Binder design against a CHC2-type zinc finger from Anaerobutyricum hallii

A phenylalanine set in a loop between two cysteines marks this site on the zinc finger CHC2-type domain-containing protein of Anaerobutyricum hallii. The binder is a helical miniprotein of 72 residues. All structures and binding effects described here are computed, and none is measured.

Target sequence: MLLFNDEDKRELLEEVSIYNVCDFLGIEYQNAGCRKSILCPDHLNHNDQHYGSCFIYENTNTAHCFVCNKSFDTIDLLRLNGYGYYDALCQLANLSGSLSRFEKQPDKNNFGYPT

Starting binder sequence: MSSMEMFIETLADIVGDPRVADEVRRAVREGDGERALREIFARYGELPPEAKHLMDAFLRAYLIRRAAEAQQ

The two are predicted to dock like this:
């Protein structure tokens, strides 16, 4: 069973590139100068039809939409594309290439950080 | 990083001209970023489409939110 403590989540957010998640979800990105732009992923809030509203920030591994004034991490992108929170973490773990790192016995108290 | 700082860095990256970023930073340091941005928007209306979309998106969303908060 895959289990994620706070350190696991932080590691996945750092290790799995937002570009890898975009590729997985079929989200195209276009050059906008030296940045990459995507259409805003929050379709219920913003029916974005033009590149130039939402940009990827590699240093934080996030996208930000200036229309919505919202930032989206890789979990947010997965959740906006039909994943529940746990399923989003499982998919990030799969994309990391290291599922075994999160294989744990289920209990209420993980041992803090997995080894 | 504030929404304003993110906008400045992103605009400079799209335009590829550090003078654009410096002009906006100077206006913000003068203590009224909203007014300064509106004045700069009028000056940069001939920018590439992506830059125009960013400027429209940032100004509209920011000012609308500020106006809604002020009317409580």
């Amino acid at each position: 069973m895959l289990l994620f403590n706070d350190e696991d989540k932080r590691e996945l957010l750092e290790e799995v590139s937002i570009y890898n998640v975009c590729d997985f979800l079929g989200i195209e990105y276009q050059n906008a100068g030296c940045r990459k732009s995507i259409l805003c992923p929050d379709h219920l809030n913003h029916n974005d039809q033009h590149y130039g509203s939402c940009f990827i920030y590699e240093n934080t591994n996030t996208a930000h939409c200036f229309v919505c004034n919202k930032s989206f991490d890789t979990i947010d992108l997965l959740r906006l594309n039909g994943y529940g929170y746990y399923d989003a973490l499982c998919q990030l773990a799969n994309l990391s290439g290291s599922l075994s790192r999160f294989e744990k016995q289920p209990d209420k108290n993980n041992f803090g950080y997995p080894t | 990083m504030s929404s304003m700082e993110m906008f400045i860095e992103t605009l400079a990256d799209i335009v590829g001209d550090p003078r654009v970023a410096d002009e906006v930073r100077r206006a913000v340091r003068e203590g009224d970023g909203e007014r300064a941005l509106r004045e700069i928007f009028a000056r940069y209306g001939e920018l590439p489409p992506e830059a125009k979309h960013l400027m429209d998106a940032f100004l509209r969303a920011y000012l609308i939110r500020r106006a809604a908060e002020a009317q409580q």

That phenylalanine is the target's Phe66, and it forms an aromatic patch with the strand residues Phe55, Tyr57 and His64. From the binder's first helix, Met6 lies against Tyr57, His64 and Phe66, while Thr10 touches both phenylalanines and hydrogen bonds to Tyr57. Asp13 makes a salt bridge with the target's Arg35 and a backbone hydrogen bond with Cys34, and Ile14 meets Ala32 and Phe55. From the fourth helix, Leu54 rests on both phenylalanines, His53 lies along the target's His50 to Gly52 loop, and Glu50 touches Ala32.

Each step changes the binder and is compared with the reference, the best design so far, which is initially the starting sequence.

The first step is D13Y/L54F, and predicted affinity falls sharply. No reliable bound structure emerges. Tyrosine at 13 cannot keep the salt bridge to the target's Arg35, and phenylalanine at 54 adds bulk against Phe55 and Phe66. The lost charge is a plausible cause, but this pair does not separate the two effects.

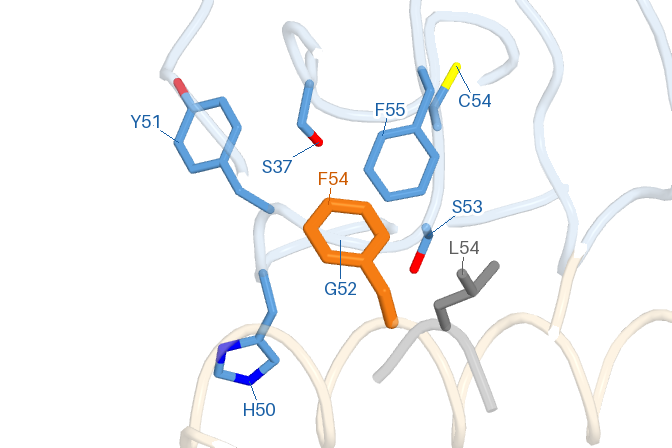
L54F laid onto the reference pose near the target's Gly52, Ser53 and Phe55, with the old side chain gray, the new one orange and target residues blue. Here and below, any dashes link polar atoms that lie close in one sampled model; the text counts only contacts that most of the models share.

With T10L/A57M, predicted affinity again falls a long way, and the binder has no dependable placement. Leucine lacks the hydroxyl that Thr10 offers to the target's Tyr57. Methionine puts a long chain where Ala57 only grazes the target's Ser53, Phe66 and Val67. Either lost hydrogen bonding or crowding could be responsible.

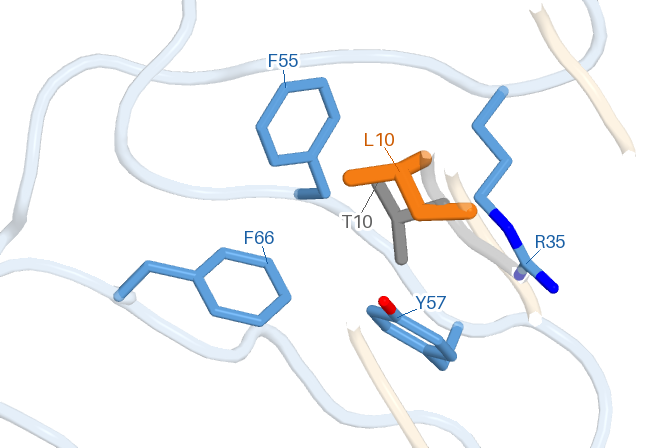
T10L beside the target's Arg35, Phe55, Tyr57 and Phe66.

S3A/L54Y leaves predicted affinity about level, so the reference stays. Position 3 remains at the fringe of the target's Phe66 and Asn69, but the binder shifts. Tyr54 leaves the phenylalanines, hydrogen bonds to Gln30 and lies against Asn31, Ala32 and Tyr51, perhaps because its hydroxyl needs a polar partner. The binder's Phe58, Ala61 and Arg65 pick up Phe55, Ser53 and Asn69 respectively, while Glu50 loses Ala32 and His53 stops packing against Gly52.

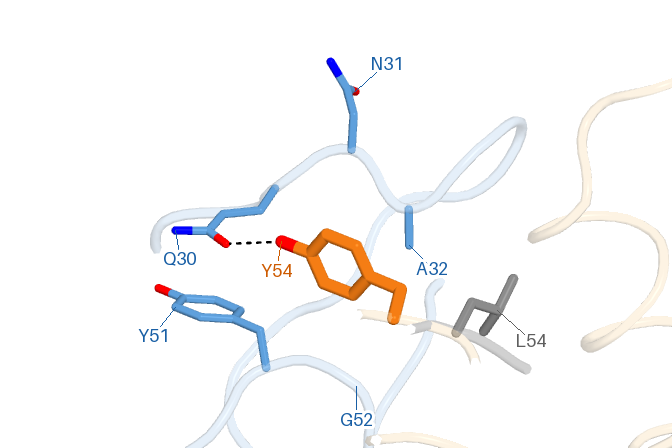
L54Y with the old binder laid onto the new pose, near the target's Gln30, Asn31, Ala32 and Tyr51.

Next comes F7I/D13I/F58R/A61V, for which predicted affinity falls steeply. The binding mode becomes uncertain. The binder's Phe7, Phe58 and Ala61 only skim the target's Phe66, whereas Asp13 has a definite partner in Arg35. Removing that acid is suspect again, although replacing two aromatic residues could also disturb the helical bundle.

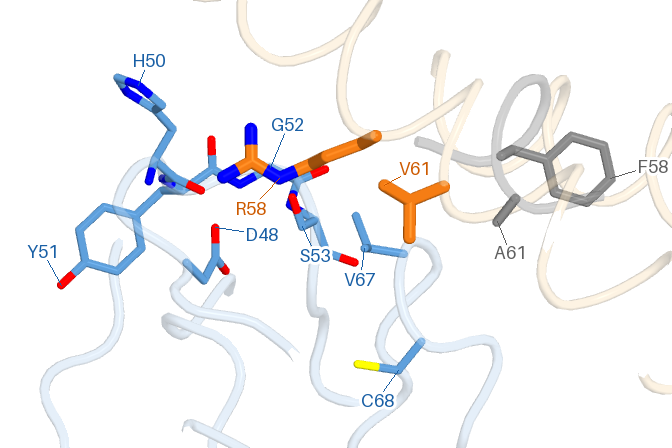
F58R and A61V laid onto the reference pose, near the target's His50 to Ser53, Val67 and Cys68.

Predicted affinity also falls with M6F/F7Y/L54Y/A57M, though less severely. All four changes enlarge side chains around the target's Phe66, and no trustworthy pose results. Since Tyr54 was tolerated earlier, suspicion turns to the others or to their combined bulk. Met57 has now appeared in two unfavorable variants, never alone.

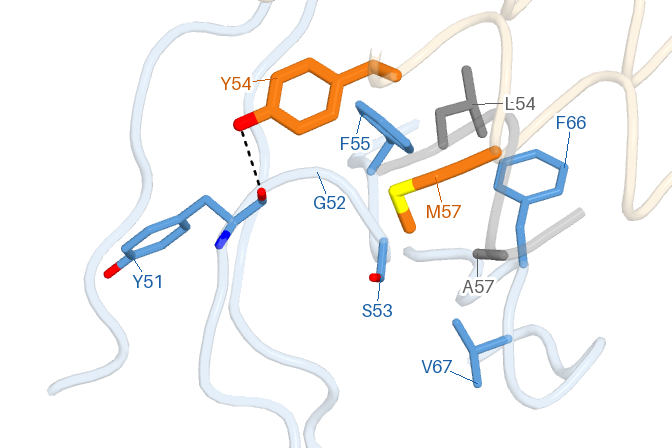
L54Y and A57M beside the target's Tyr51, Gly52, Ser53, Phe55, Phe66 and Val67.

For M6F/A61F, predicted affinity holds roughly steady, and neither change is kept. Phe6 covers the same target residues as methionine, namely Tyr57, His64 and Phe66, and Phe61 reaches Asn69. Both positions seem to have room for a ring, without an evident benefit from the pair.

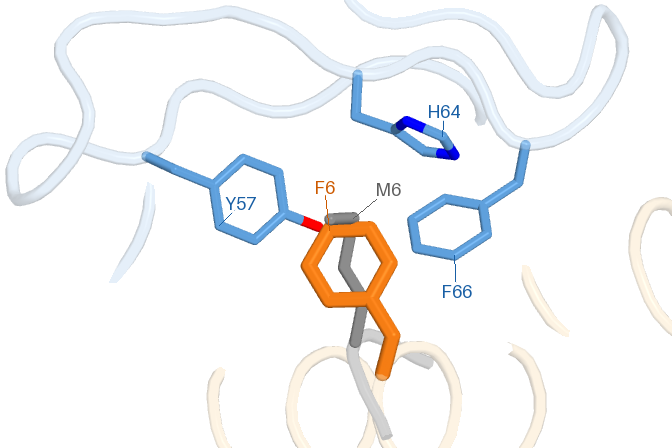
M6F against the target's Tyr57, His64 and Phe66.

The step M6L/D17E/L54F/A57V makes predicted affinity rise sharply, and all four changes enter the reference. Leu6 keeps methionine's partners with a less flexible chain. Phe54 lies on the target's Phe55 and Phe66, without the backbone hydrogen bond that Leu54 made to Gly52. Val57 sits against Ser53, which alanine only brushed, and Glu17 has no lasting target contact. Elsewhere, the binder's Arg65 now hydrogen bonds to the Phe66 backbone and touches Asn69, while Glu50 loses Ala32.

A closer nonpolar fit is a reasonable explanation, but no single change can take the credit. Phe54 is clearly acceptable in this setting, which points toward D13Y as the trouble in the first step.

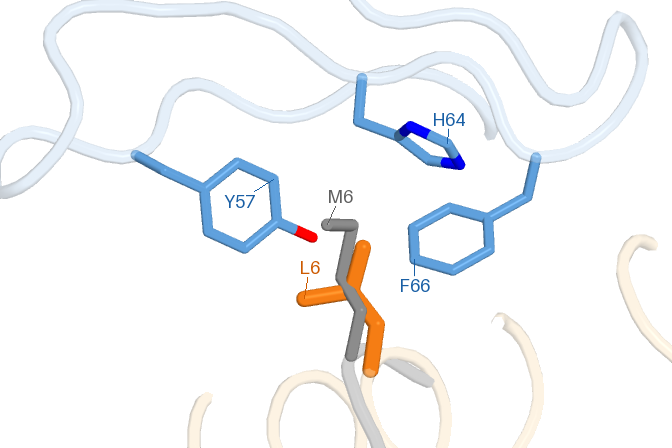
M6L against the target's Tyr57, His64 and Phe66.

With F7Y/V57A, predicted affinity falls heavily. Tyr7 makes firmer contact with the target's Phe66, but Ala57 only grazes Ser53 and Val67. The binder's Arg65 loses both the Phe66 backbone and Asn69, and new contacts from Glu50 to Ala32, Phe54 to Gly52 and Ala61 to Val67 do not compensate. Valine may help seat the fourth helix, though the added hydroxyl at 7 could share the blame.

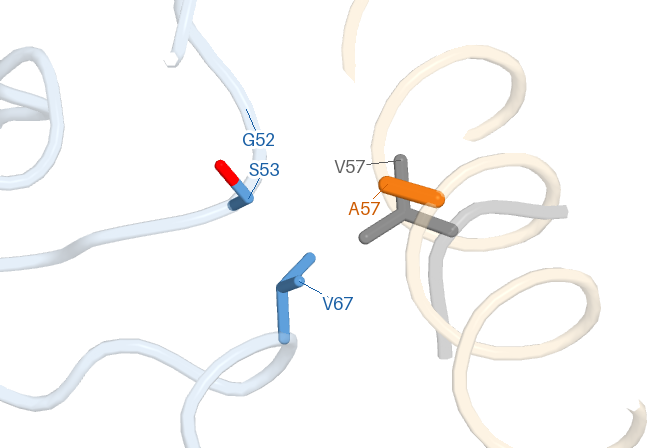
V57A near the target's Gly52, Ser53 and Val67.

D13Q/G16V also brings a large fall in predicted affinity. Gln13 retains the backbone bond to the target's Cys34 and still touches Arg35, but a neutral hydrogen bond replaces the salt bridge. That suggests the charge itself matters. However, Val16 loses glycine's faint contact with Cys34 and may strain the binder's loop.

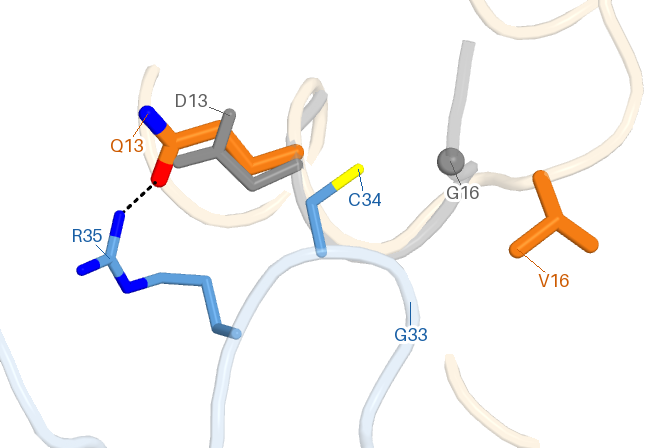
D13Q and G16V beside the target's Gly33, Cys34 and Arg35.

Under F7R/T10V/F58V/R65E, predicted affinity falls far below the reference. Val10 touches the target's Arg35, Phe55 and Phe66 but cannot hydrogen bond to Tyr57. Arg7 lies against Phe66, whereas Val58 gives up its contact with that ring and Glu65 lets go of the Phe66 backbone and Asn69. The binder shifts, gaining contacts with Cys34, Arg35 and Tyr51 while its Leu6 leaves the aromatic patch entirely. Several anchors go together, so their separate worth is unknown.

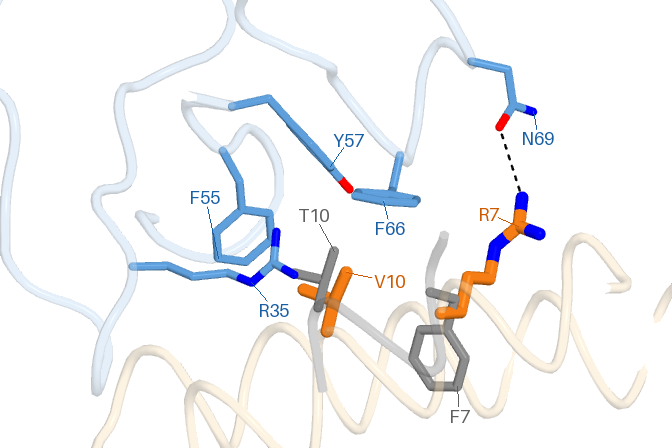
T10V and F7R near the target's Arg35, Phe55, Tyr57, Phe66 and Asn69.

Predicted affinity rises with S3E/L47F, and this pair joins the reference. Glu3 reaches far enough to rest against the target's Asn69, which serine hardly met. Position 47, in a binder loop, has no steady contact before or after. The gain could come from the longer polar chain at the rim, from Phe47 supporting the fold, or from both.

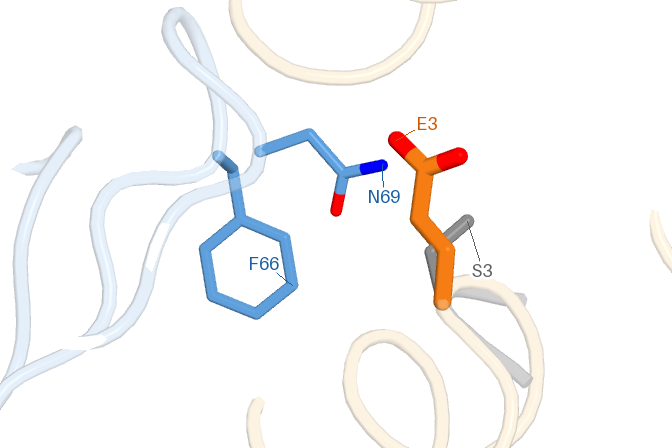
S3E beside the target's Phe66 and Asn69.

The following step, E3K/D13E/E50W/F54W, sends predicted affinity down sharply. It yields no credible complex. Lys3 reverses the charge beside the target's Asn69, Glu13 lengthens the acid facing Arg35, and tryptophans replace the residues touching Ala32 and the two phenylalanines. Crowding is plausible, and with so much altered, glutamate at 13 cannot be judged separately.

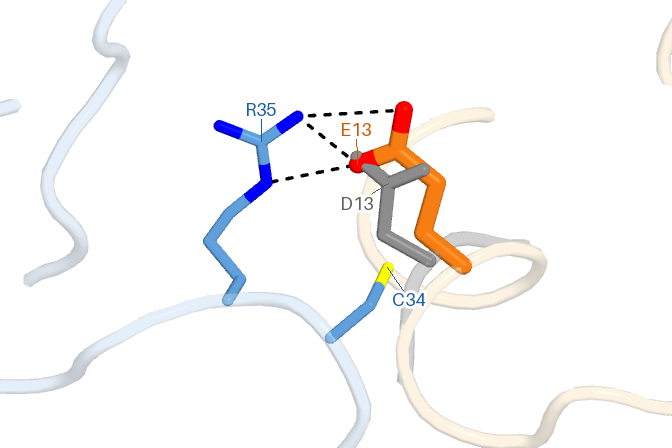
D13E beside the target's Cys34 and Arg35.

V24A is a single change, and predicted affinity rises, making it the new reference. Position 24 lies in the binder's second helix, and neither residue has a lasting contact with the target, so the contacts do not explain the gain. Alanine favors helices more than valine does and might help the bundle settle.

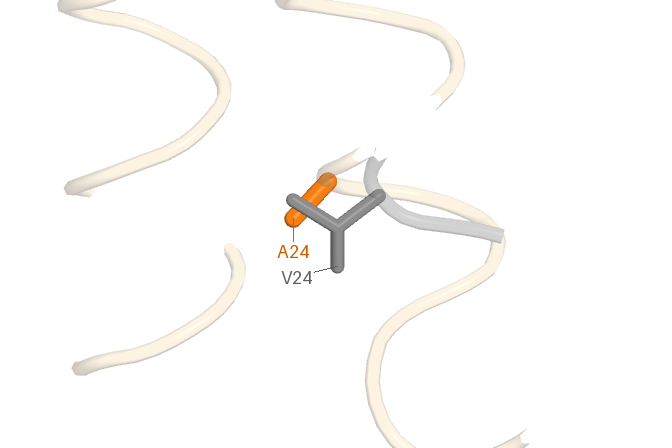
V24A, with no target residue close enough to be drawn.

After A21P/I40L, predicted affinity is essentially unchanged, and the reference stands. These positions, in the second and third helices, are away from the interface in both designs. The binder's Asp13 gains some packing against the target's Cys34, to no apparent advantage.

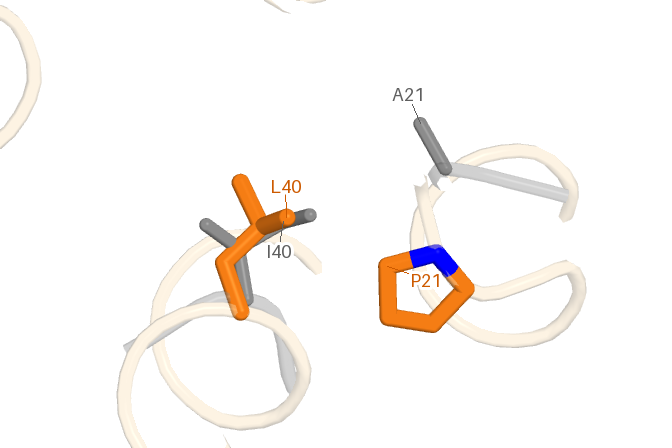
A21P and I40L with the old binder laid onto the new pose and no target residue near enough to draw.

With A61Q alone, predicted affinity falls. Glutamine presses on the target's Val67, which alanine only skims, but the binder's His53 and Arg65 lose their hydrogen bonds to the backbones of Tyr51 and Val67. Phenylalanine was tolerated here in an earlier design, so size alone is an unlikely explanation. The way glutamine meets Val67 may nudge the helix out of place.

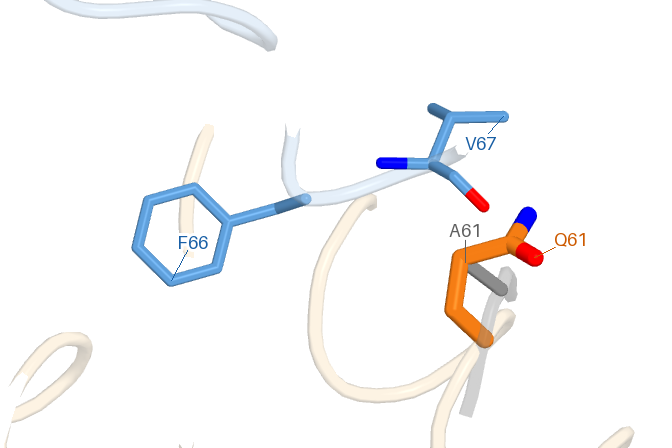
A61Q beside the target's Phe66 and Val67.

For E3K/I14L, the fall in predicted affinity is large. Lys3 still touches the target's Asn69, and Leu14 still meets Ala32 and Phe55. The losses appear on the binder's fourth helix, where His53 and Arg65 release the Tyr51 and Phe66 backbones and Val57 leaves Ser53. Either the reversed charge or the different branching of leucine may alter how the binder sits.

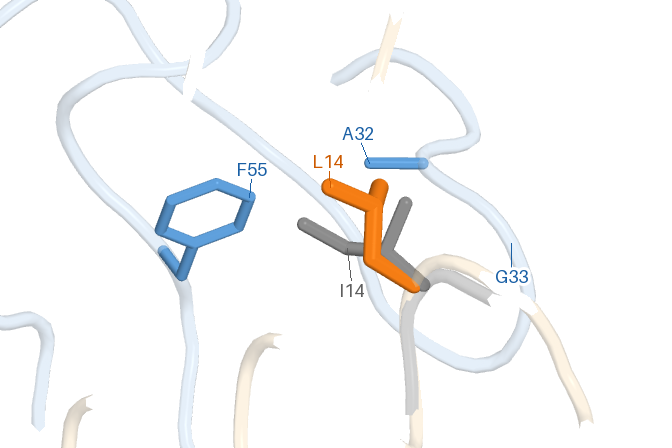
I14L beside the target's Ala32, Gly33 and Phe55.

The best design overall is the one reached with V24A, carrying S3E/M6L/D17E/V24A/L47F/L54F/A57V relative to the start. Its predicted affinity is far higher than the starting binder's, and its interface is modelled with confidence.

Final binder sequence: MSEMELFIETLADIVGEPRVADEARRAVREGDGERALREIFARYGEFPPEAKHFMDVFLRAYLIRRAAEAQQ

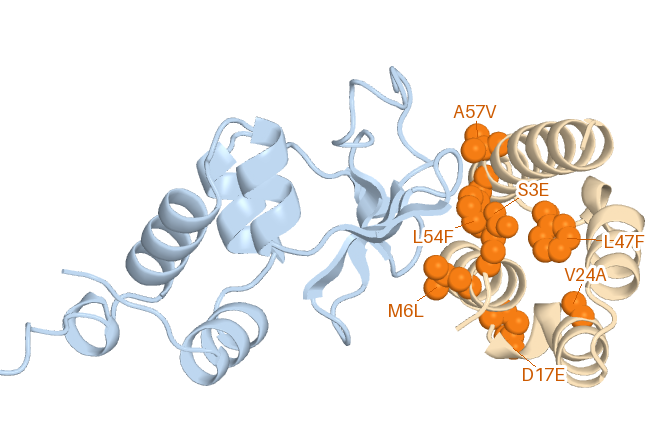
The whole final complex, with the target pale blue, the binder pale orange and side chains that differ from the start as orange spheres.

The predictions favor a nonpolar cover over the target's aromatic patch. The binder supplies it with Leu6 on Tyr57, His64 and Phe66, Ile14 on Ala32 and Phe55, Phe54 on both phenylalanines, and Phe58 on Phe66, with a compact Val57 against Ser53. Around that cover they favor polar anchors: the Thr10 hydroxyl for Tyr57, the Asp13 carboxylate for Arg35, His53 for the Tyr51 backbone, Arg65 for the Phe66 and Val67 backbones, and Glu3 beside Asn69. Away from the interface, they prefer alanine to valine at 24.

They disfavor glutamine at 61 and, less certainly because these changes came in groups, replacing Asp13 or Thr10, lysine at 3, tyrosine at 7, leucine at 14, methionine at 57 and tryptophans at 50 and 54. A new contact is best weighed against what it displaces, since several variants gain packing, lose hydrogen bonds to the target's backbone, and fall in predicted affinity.